User: What chemical problem does this site on a bacterial exonuclease domain-containing protein pose for a 67-residue minibinder?

The target sequence is: MDGMRTDGIPLAEHPYVAVDVETTGLAPLDGHRVCEIALLRFLRGTVIDSLVSLVNPLRPISPGASAVNGITDLMVAGAPTFSDLFPRISDFLQEDPLVFHNAPFDLSFLRMEARLAGGKWPGNPVIDTLALARRTRLFREHSLSAICGQLRIGVAFHRAEADAYATGKLLLALAAGGTIDPREHRAG

The starting binder is: MTLEEFVKKIKKKYPEFDDEAIEIAELGIKYILSQAKNKEDAKELMKKYPNKFEKQFKFFIEEYKKQ

Co-folded model of the target and the binder:
Amino acid sequence: MDGMRTDGIPLAEHPYVAVDVETTGLAPLDGHRVCEIALLRFLRGTVIDSLVSLVNPLRPISPGASAVNGITDLMVAGAPTFSDLFPRISDFLQEDPLVFHNAPFDLSFLRMEARLAGGKWPGNPVIDTLALARRTRLFREHSLSAICGQLRIGVAFHRAEADAYATGKLLLALAAGGTIDPREHRAG
Amino acid sequence: MTLEEFVKKIKKKYPEFDDEAIEIAELGIKYILSQAKNKEDAKELMKKYPNKFEKQFKFFIEEYKKQ
Repeated sequence: MDGMRTDGIPLAEHPYVAVDVETTGLAPLDGHRVCEIALLRFLRGTVIDSLVSLVNPLRPISPGASAVNGITDLMVAGAPTFSDLFPRISDFLQEDPLVFHNAPFDLSFLRMEARLAGGKWPGNPVIDTLALARRTRLFREHSLSAICGQLRIGVAFHRAEADAYATGKLLLALAAGGTIDPREHRAG
Repeated sequence: MTLEEFVKKIKKKYPEFDDEAIEIAELGIKYILSQAKNKEDAKELMKKYPNKFEKQFKFFIEEYKKQ
């Protein structure tokens, strides 16, 4: 990772947090909520810390979402709410860059959840692996599963921990092909 | 007008709106547009994007649709 830098700090020397959420549906403005979260801190290509939890979304999970992610109302009934988890999530993020595949999706949910919890989602730098993958022009399909299939990153998808792991590994693979500037990929 | 330019215009025109609510709506639109195959598909997806949560989200979405 010698060719990748973040304002004077090589990616290999600075941790980042790969993030994924599973949700009750596709839009927080339609009342959908987070039902699983995974935060995986990467350093030097390995996961060195994690926070993974089911989340009680305080509403039913839509049948379409449940069919994709395998998460049921029964599974989340006893889980902490996002508000319960938010202090731990906020502490976990520290100041490290956050890595998402298609950041607008996850951030729209996370910022809404923080707002509903009475706070604000932290302003950590954001890296979007979907945007990075599109800039390479190496892929015809840009879903996480499609890119990982082409790069032979083998994980089971549609659950937060596996998808966050795949996202974190995808950043490493894309960085090996060139220099990435995290400032070009801030989503807000 | 780009979505970013529209967001700046709305924040300036309606300073009473909560900037965080506007930015959440912006992220939602960015996601919906990322799912569209073309401009016609984007219009259809936006028609299905209801705001049931707060008046500011509904207002922002309806103003953006006028673009």

Model: The site mixes nonpolar and charged side chains, so a binder must cover the former without burying the latter unpaired. Target Leu29, Pro104, Phe105 and Met112 offer nonpolar surface, while Arg111 and Arg115 carry positive charge and Asp30 negative charge. All structures and binding effects here are model predictions, and experiments might show otherwise.

User: Binder Asn51, in helix 3, has no stable target contact. What does aspartate in its place do?

Model: The predicted effect is strongly negative, and the starting design remains the incumbent, the best so far. The variant has no reliable binding pose. Added negative charge might be unwelcome near target Asp30, but the contacts do not explain the result.

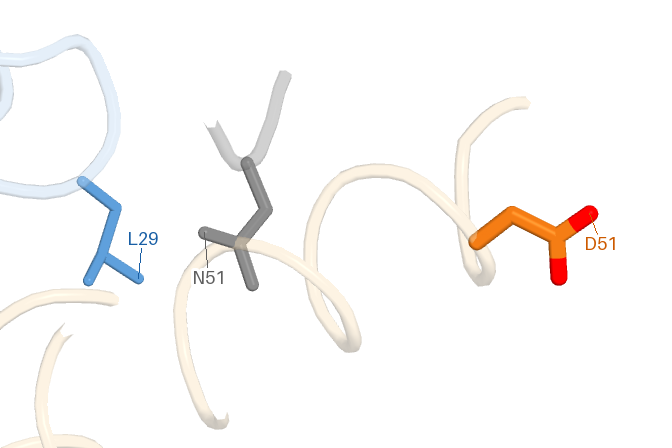
Aspartate in place of Asn51 is overlaid on the earlier pose near target Leu29, with the old side chain gray, the new orange and the target blue. Each close-up shows one of several predicted models, with close polar atoms joined by dashes; some don't hold up in repeat predictions, and the text doesn't count them.

User: What about arginine in place of Ala21, which grazes target Arg115, and lysine in place of Glu54, which forms a salt bridge with it?

Model: This pair is expected to reduce affinity sharply and is dropped. No credible pose emerges. Both substitutions bring positive charge toward Arg115, so repulsion is a likely cause.

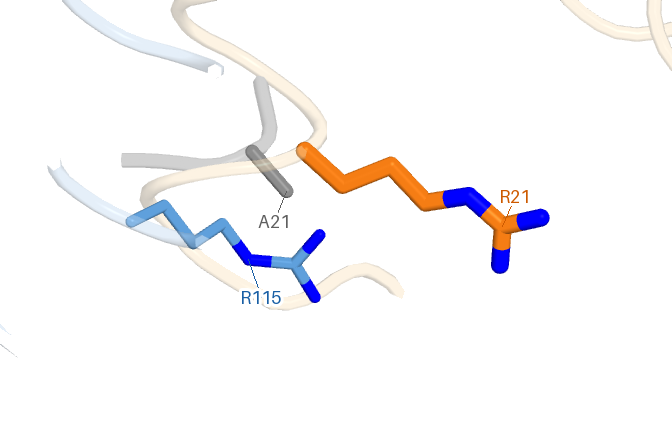
Arginine in place of Ala21 is shown with target Arg115.

User: Suppose leucine replaces Ala21, threonine Gly28, isoleucine Lys9 and arginine Glu63. Gly28 brushes target Ser108, and the last two positions make no lasting contact.

Model: The predicted effect is positive, making this the incumbent. Leu21 rests against target Met112 and Arg115, Thr28 skims target Ala27, Pro28 and Ser108, and Ile9 and Arg63 stay clear. The pose shifts: binder Glu20 switches its salt bridge from target Arg111 to Arg115, and binder Ile24 reaches target Leu29, while binder Tyr31 and Tyr49 lose some packing. Leucine plausibly helps by covering methionine and the hydrocarbon stem of arginine, though its contribution is not isolated.

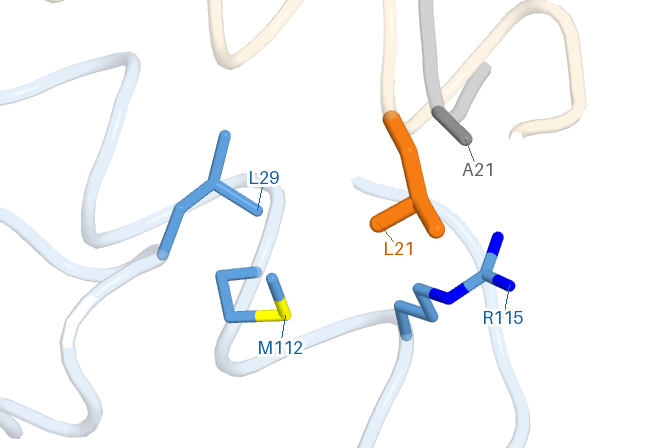
Leucine in place of Ala21 is shown with target Leu29, Met112 and Arg115.

User: And lysine in place of Glu44, which does not engage the target?

Model: It is predicted to be tolerated, with essentially no change, so the incumbent stays. Lys44 also makes no stable contact, which probably explains why reversing the charge matters little.

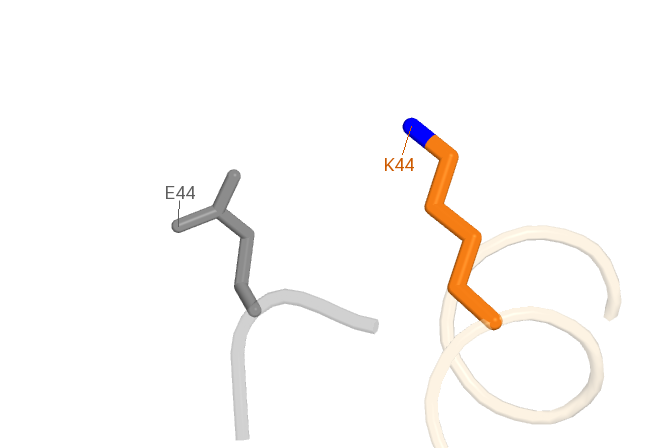
Lysine in place of Glu44 is shown with the old binder overlaid on the new pose and no target residue close enough to draw.

User: Take methionine in place of Leu21, histidine in place of Ile24 and leucine in place of Phe53. Among target residues, Leu21 touches Met112 and Arg115, Ile24 touches Leu29, Arg111 and Met112, and Phe53 touches Leu29.

Model: Together they are predicted to be severely damaging and are not kept. The binder has no dependable pose. A polar histidine ring may fit poorly where isoleucine meets nonpolar surface, but the other substitutions could contribute.

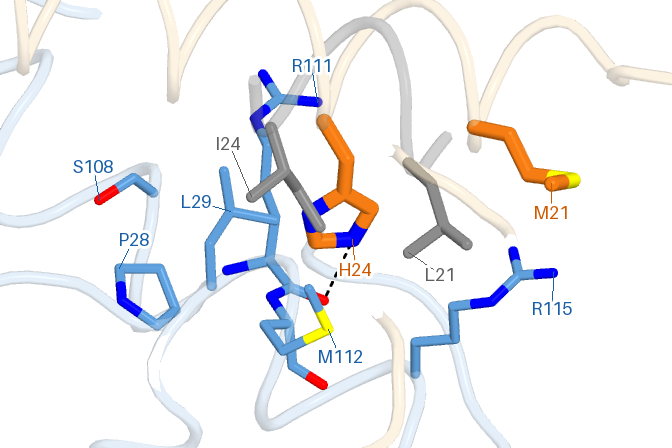
Histidine replacing Ile24 and methionine replacing Leu21 appear with target Pro28, Leu29, Ser108, Arg111, Met112 and Arg115.

User: What if glutamate replaces Asp18, threonine Leu21 and leucine Tyr31? Asp18 pairs with target Arg115, and Tyr31 lies against target Asn102 and Phe105.

Model: A large drop in affinity is expected, so the incumbent holds. The pose becomes uncertain. Threonine offers less nonpolar surface, leucine removes an aromatic partner for Phe105, and glutamate extends the charge farther, any of which could spoil the fit.

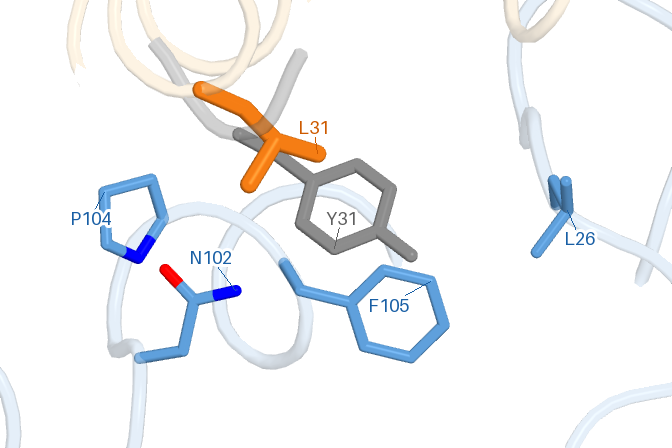
Leucine in place of Tyr31 is shown with target Leu26, Asn102, Pro104 and Phe105.

User: Consider glutamine in place of Asp18, glycine in place of Leu27 and arginine in place of Lys52. Leu27 nestles among target Pro104, Leu107, Ser108 and Arg111, while Lys52 has no stable partner.

Model: The predicted effect is very negative, and the variant is discarded. No convincing pose remains. Glycine removes a well-packed side chain and tends to loosen helices, while glutamine gives up the charge facing target Arg115. Both probably hurt.

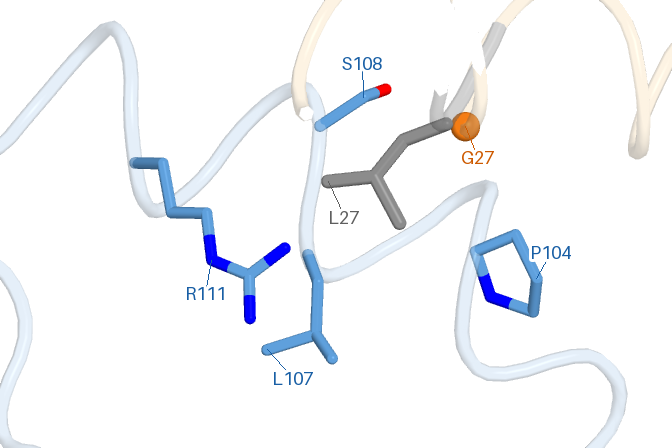
Glycine in place of Leu27 is shown with target Pro104, Leu107, Ser108 and Arg111.

User: How about isoleucine in place of Pro50, which touches target Asp30, and methionine in place of Phe53, which touches target Leu29?

Model: These are expected to enhance affinity and join the incumbent. Met53 keeps the Leu29 contact, while Ile50 has no stable one. Binder Tyr31 regains target Pro104, and binder Phe60 meets target Gly31. Removing proline may let helix 3 settle better, though methionine's flexibility could also help.

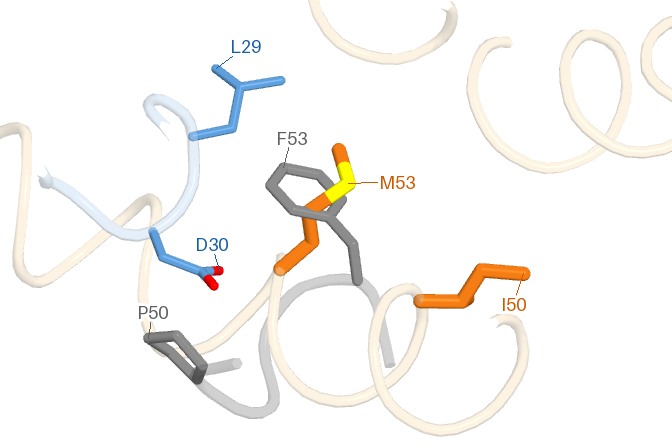
Methionine replacing Phe53 and isoleucine replacing Pro50 appear with target Leu29 and Asp30.

User: What happens with alanine in place of Leu21, against target Met112 and Arg115, plus lysine in place of the noncontacting Leu45?

Model: The variant is expected to reduce affinity and is set aside. Ala21 only grazes target Leu29 and Arg115, Lys45 makes no stable contact, and binder Glu20 swings back to target Arg111. This reverses changes seen when Leu21 arrives, suggesting that its bulk matters, although Lys45 might also disturb the fold.

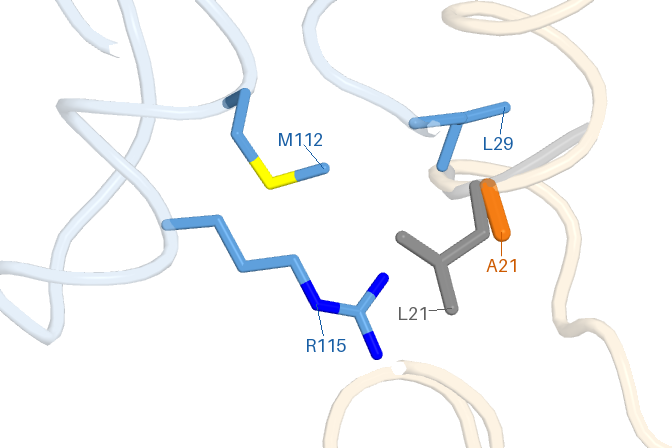
Alanine in place of Leu21 is shown with target Leu29, Met112 and Arg115.

User: Suppose valine replaces Ile10, isoleucine Leu33 and lysine Phe57. Only Phe57 touches the target, lightly, at Leu29.

Model: The combination is predicted to be advantageous and is carried forward. None of the new residues holds a target contact, and binder Met53 and Phe60 lose their packing on target Leu29 and Gly31, respectively. The contacts leave the gain unexplained.

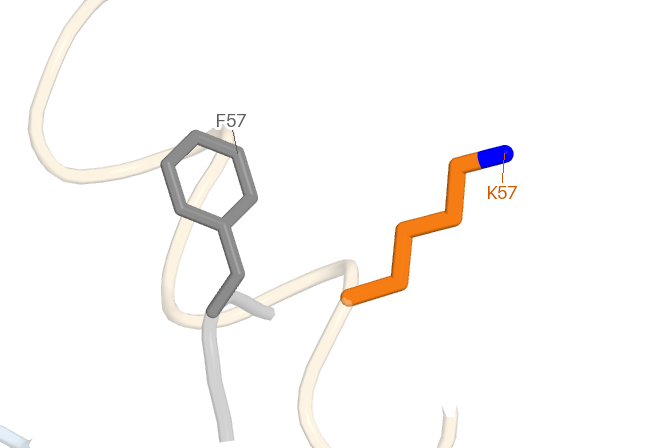
Lysine in place of Phe57 is shown with the old binder overlaid on the new pose and no target residue close enough to draw.

User: And alanine in place of Glu20, which forms a salt bridge with target Arg115, alongside asparagine in place of Lys30, which leans on target Pro104?

Model: The predicted effect is negative, leaving the incumbent unchanged. Asn30 still meets Pro104, but Ala20 merely brushes Arg115. The lost charge pairing is the likelier cause, though asparagine also suits helices poorly.

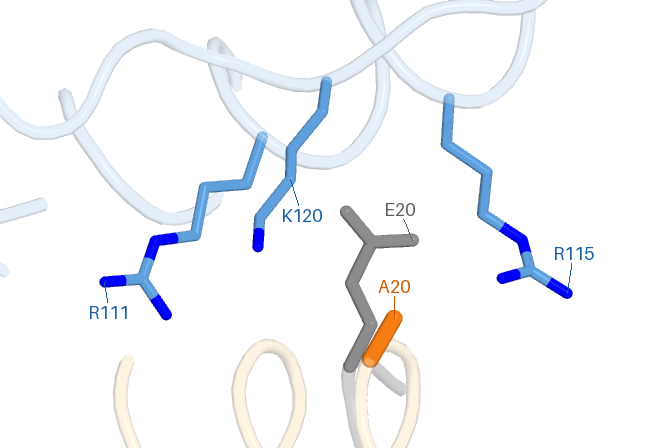
Alanine in place of Glu20 is shown with target Arg111, Arg115 and Lys120.

User: What about methionine in place of Lys30, on target Pro104, and isoleucine in place of Phe60, now on target Leu29?

Model: Affinity is expected to rise, and both substitutions are adopted. Met30 keeps the Pro104 contact, Ile60 only skims Leu29, and binder Ile24 loses Leu29. An uncharged, nonpolar chain may suit the proline ring better than lysine, but the two effects cannot be separated.

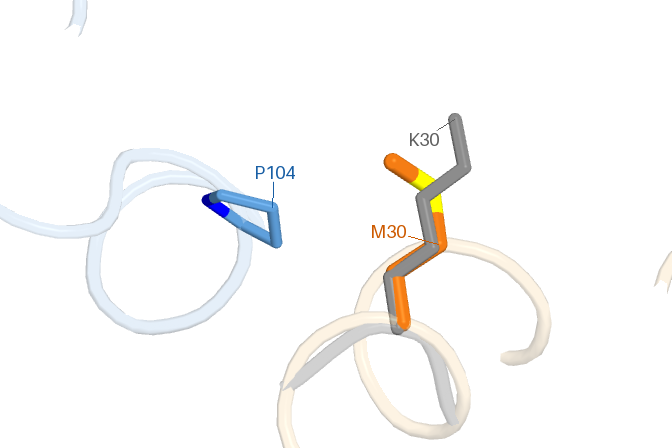
Methionine in place of Lys30 is shown with target Pro104.

User: Say arginine replaces Ala25, leucine Lys52, tyrosine Phe59 and glutamate Lys65. Ala25 grazes target Leu29, Lys52 now forms a salt bridge with target Asp30, Phe59 covers target Gly31, and Lys65 brushes target Arg115.

Model: This set is predicted to be highly damaging and is left behind. Arg25 lies against Leu29, and binder Ile24 gains target Leu29 and Ser108. However, Leu52, Tyr59 and Glu65 hold no contacts, and binder Tyr49 leaves target Ala27. Losing helix 3's grip around Asp30 and Gly31 probably outweighs the gains.

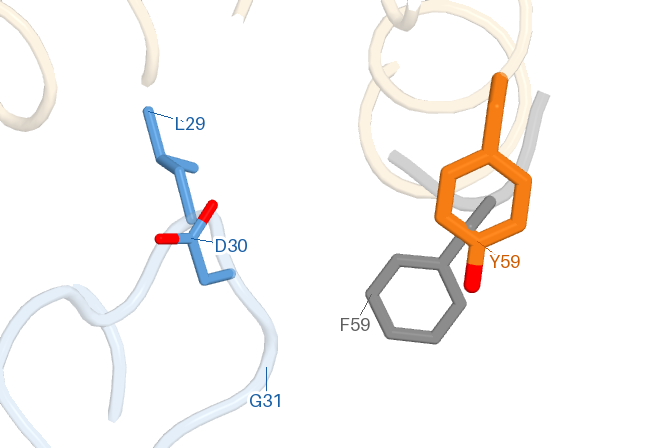
Tyrosine in place of Phe59 is shown with target Leu29, Asp30 and Gly31.

User: Consider leucine in place of Asp18, methionine in place of both Leu21 and Phe59, and histidine in place of Arg63. The first three touch the same partners as before, and Arg63 sits near the like-charged target Arg33.

Model: A steep loss of affinity is predicted, so the incumbent stands. No pose is trustworthy. Any relief of repulsion at Arg33 is probably outweighed by losing the salt bridge to target Arg115 or by altered packing.

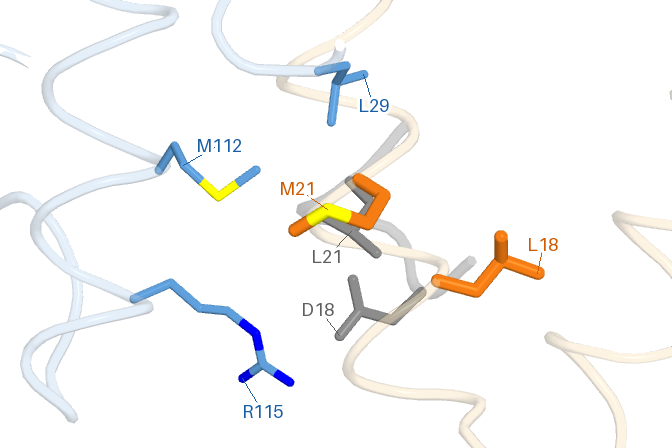
Methionine replacing Leu21 and leucine replacing Asp18 appear with target Leu29, Met112 and Arg115.

User: What does valine do in place of Lys65, which brushes target Arg115?

Model: Its predicted effect is positive, and it is kept. Val65 makes no stable contact, but binder Tyr49 and Gln56 gain hydrogen bonds to target Asp30, and binder Phe59 settles against it. Removing a positive charge near Arg115 may let helix 3 seat better.

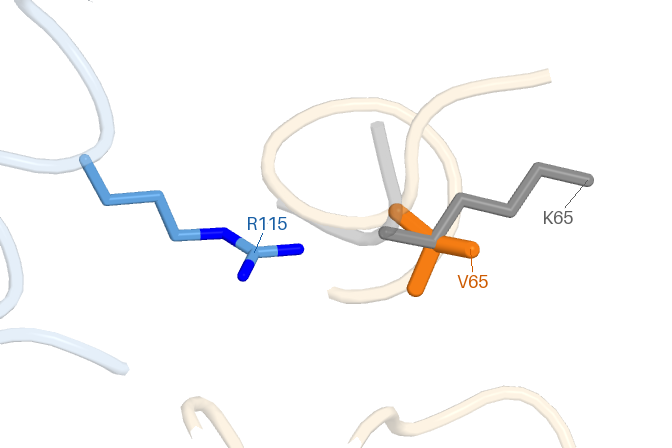
Valine in place of Lys65 is shown with target Arg115.

User: Which design comes out best overall?

Model: The Val65 variant does, with a confidently modelled interface and a predicted affinity far above that of the start.

Its sequence is: MTLEEFVKIVKKKYPEFDDELIEIAELTIMYIISQAKNKEDAKELMKKYINKMEKQKKFIIERYVKQ

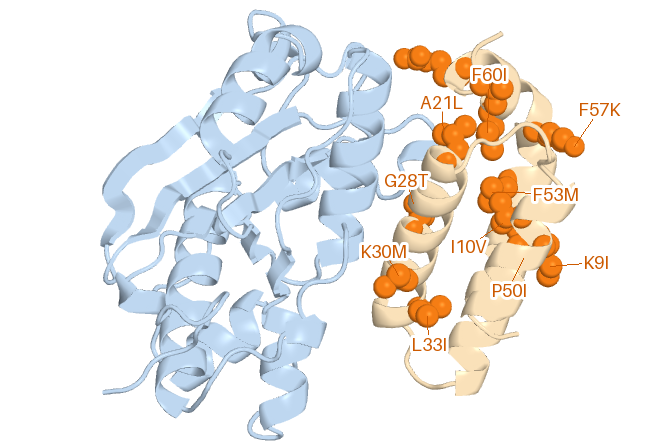
The whole final complex is shown with the target pale blue, the binder pale orange and side chains that differ from the start as orange spheres.

User: So what does this target want from a binder?

Model: The predictions favor a nonpolar face on helix 2 with acids beside it. Binder Leu21 and Ile24 cover target Met112, Leu27 fits among target Pro104, Leu107, Ser108 and Arg111, and Met30 and the aromatic Tyr31 cover target Pro104, with Tyr31 also reaching Phe105. Binder Asp18 and Glu20 pair with target Arg115, and Glu23 with target Arg111.

On helix 3, they favor a positive charge and hydrogen-bond donors around target Asp30, supplied by Lys52, Tyr49 and Gln56. Aromatic rings complete that face, with Phe59 over target Gly31 and Tyr64 against target Leu29, Met112 and Leu116.

They disfavor positive charge near target Arg115, aspartate at binder position 51, removal of the acids at 18 and 20, and small or polar side chains at 21, 24 and 27. Most of these preferences are inferred from substitutions made together, so the pattern is firmer than any single assignment.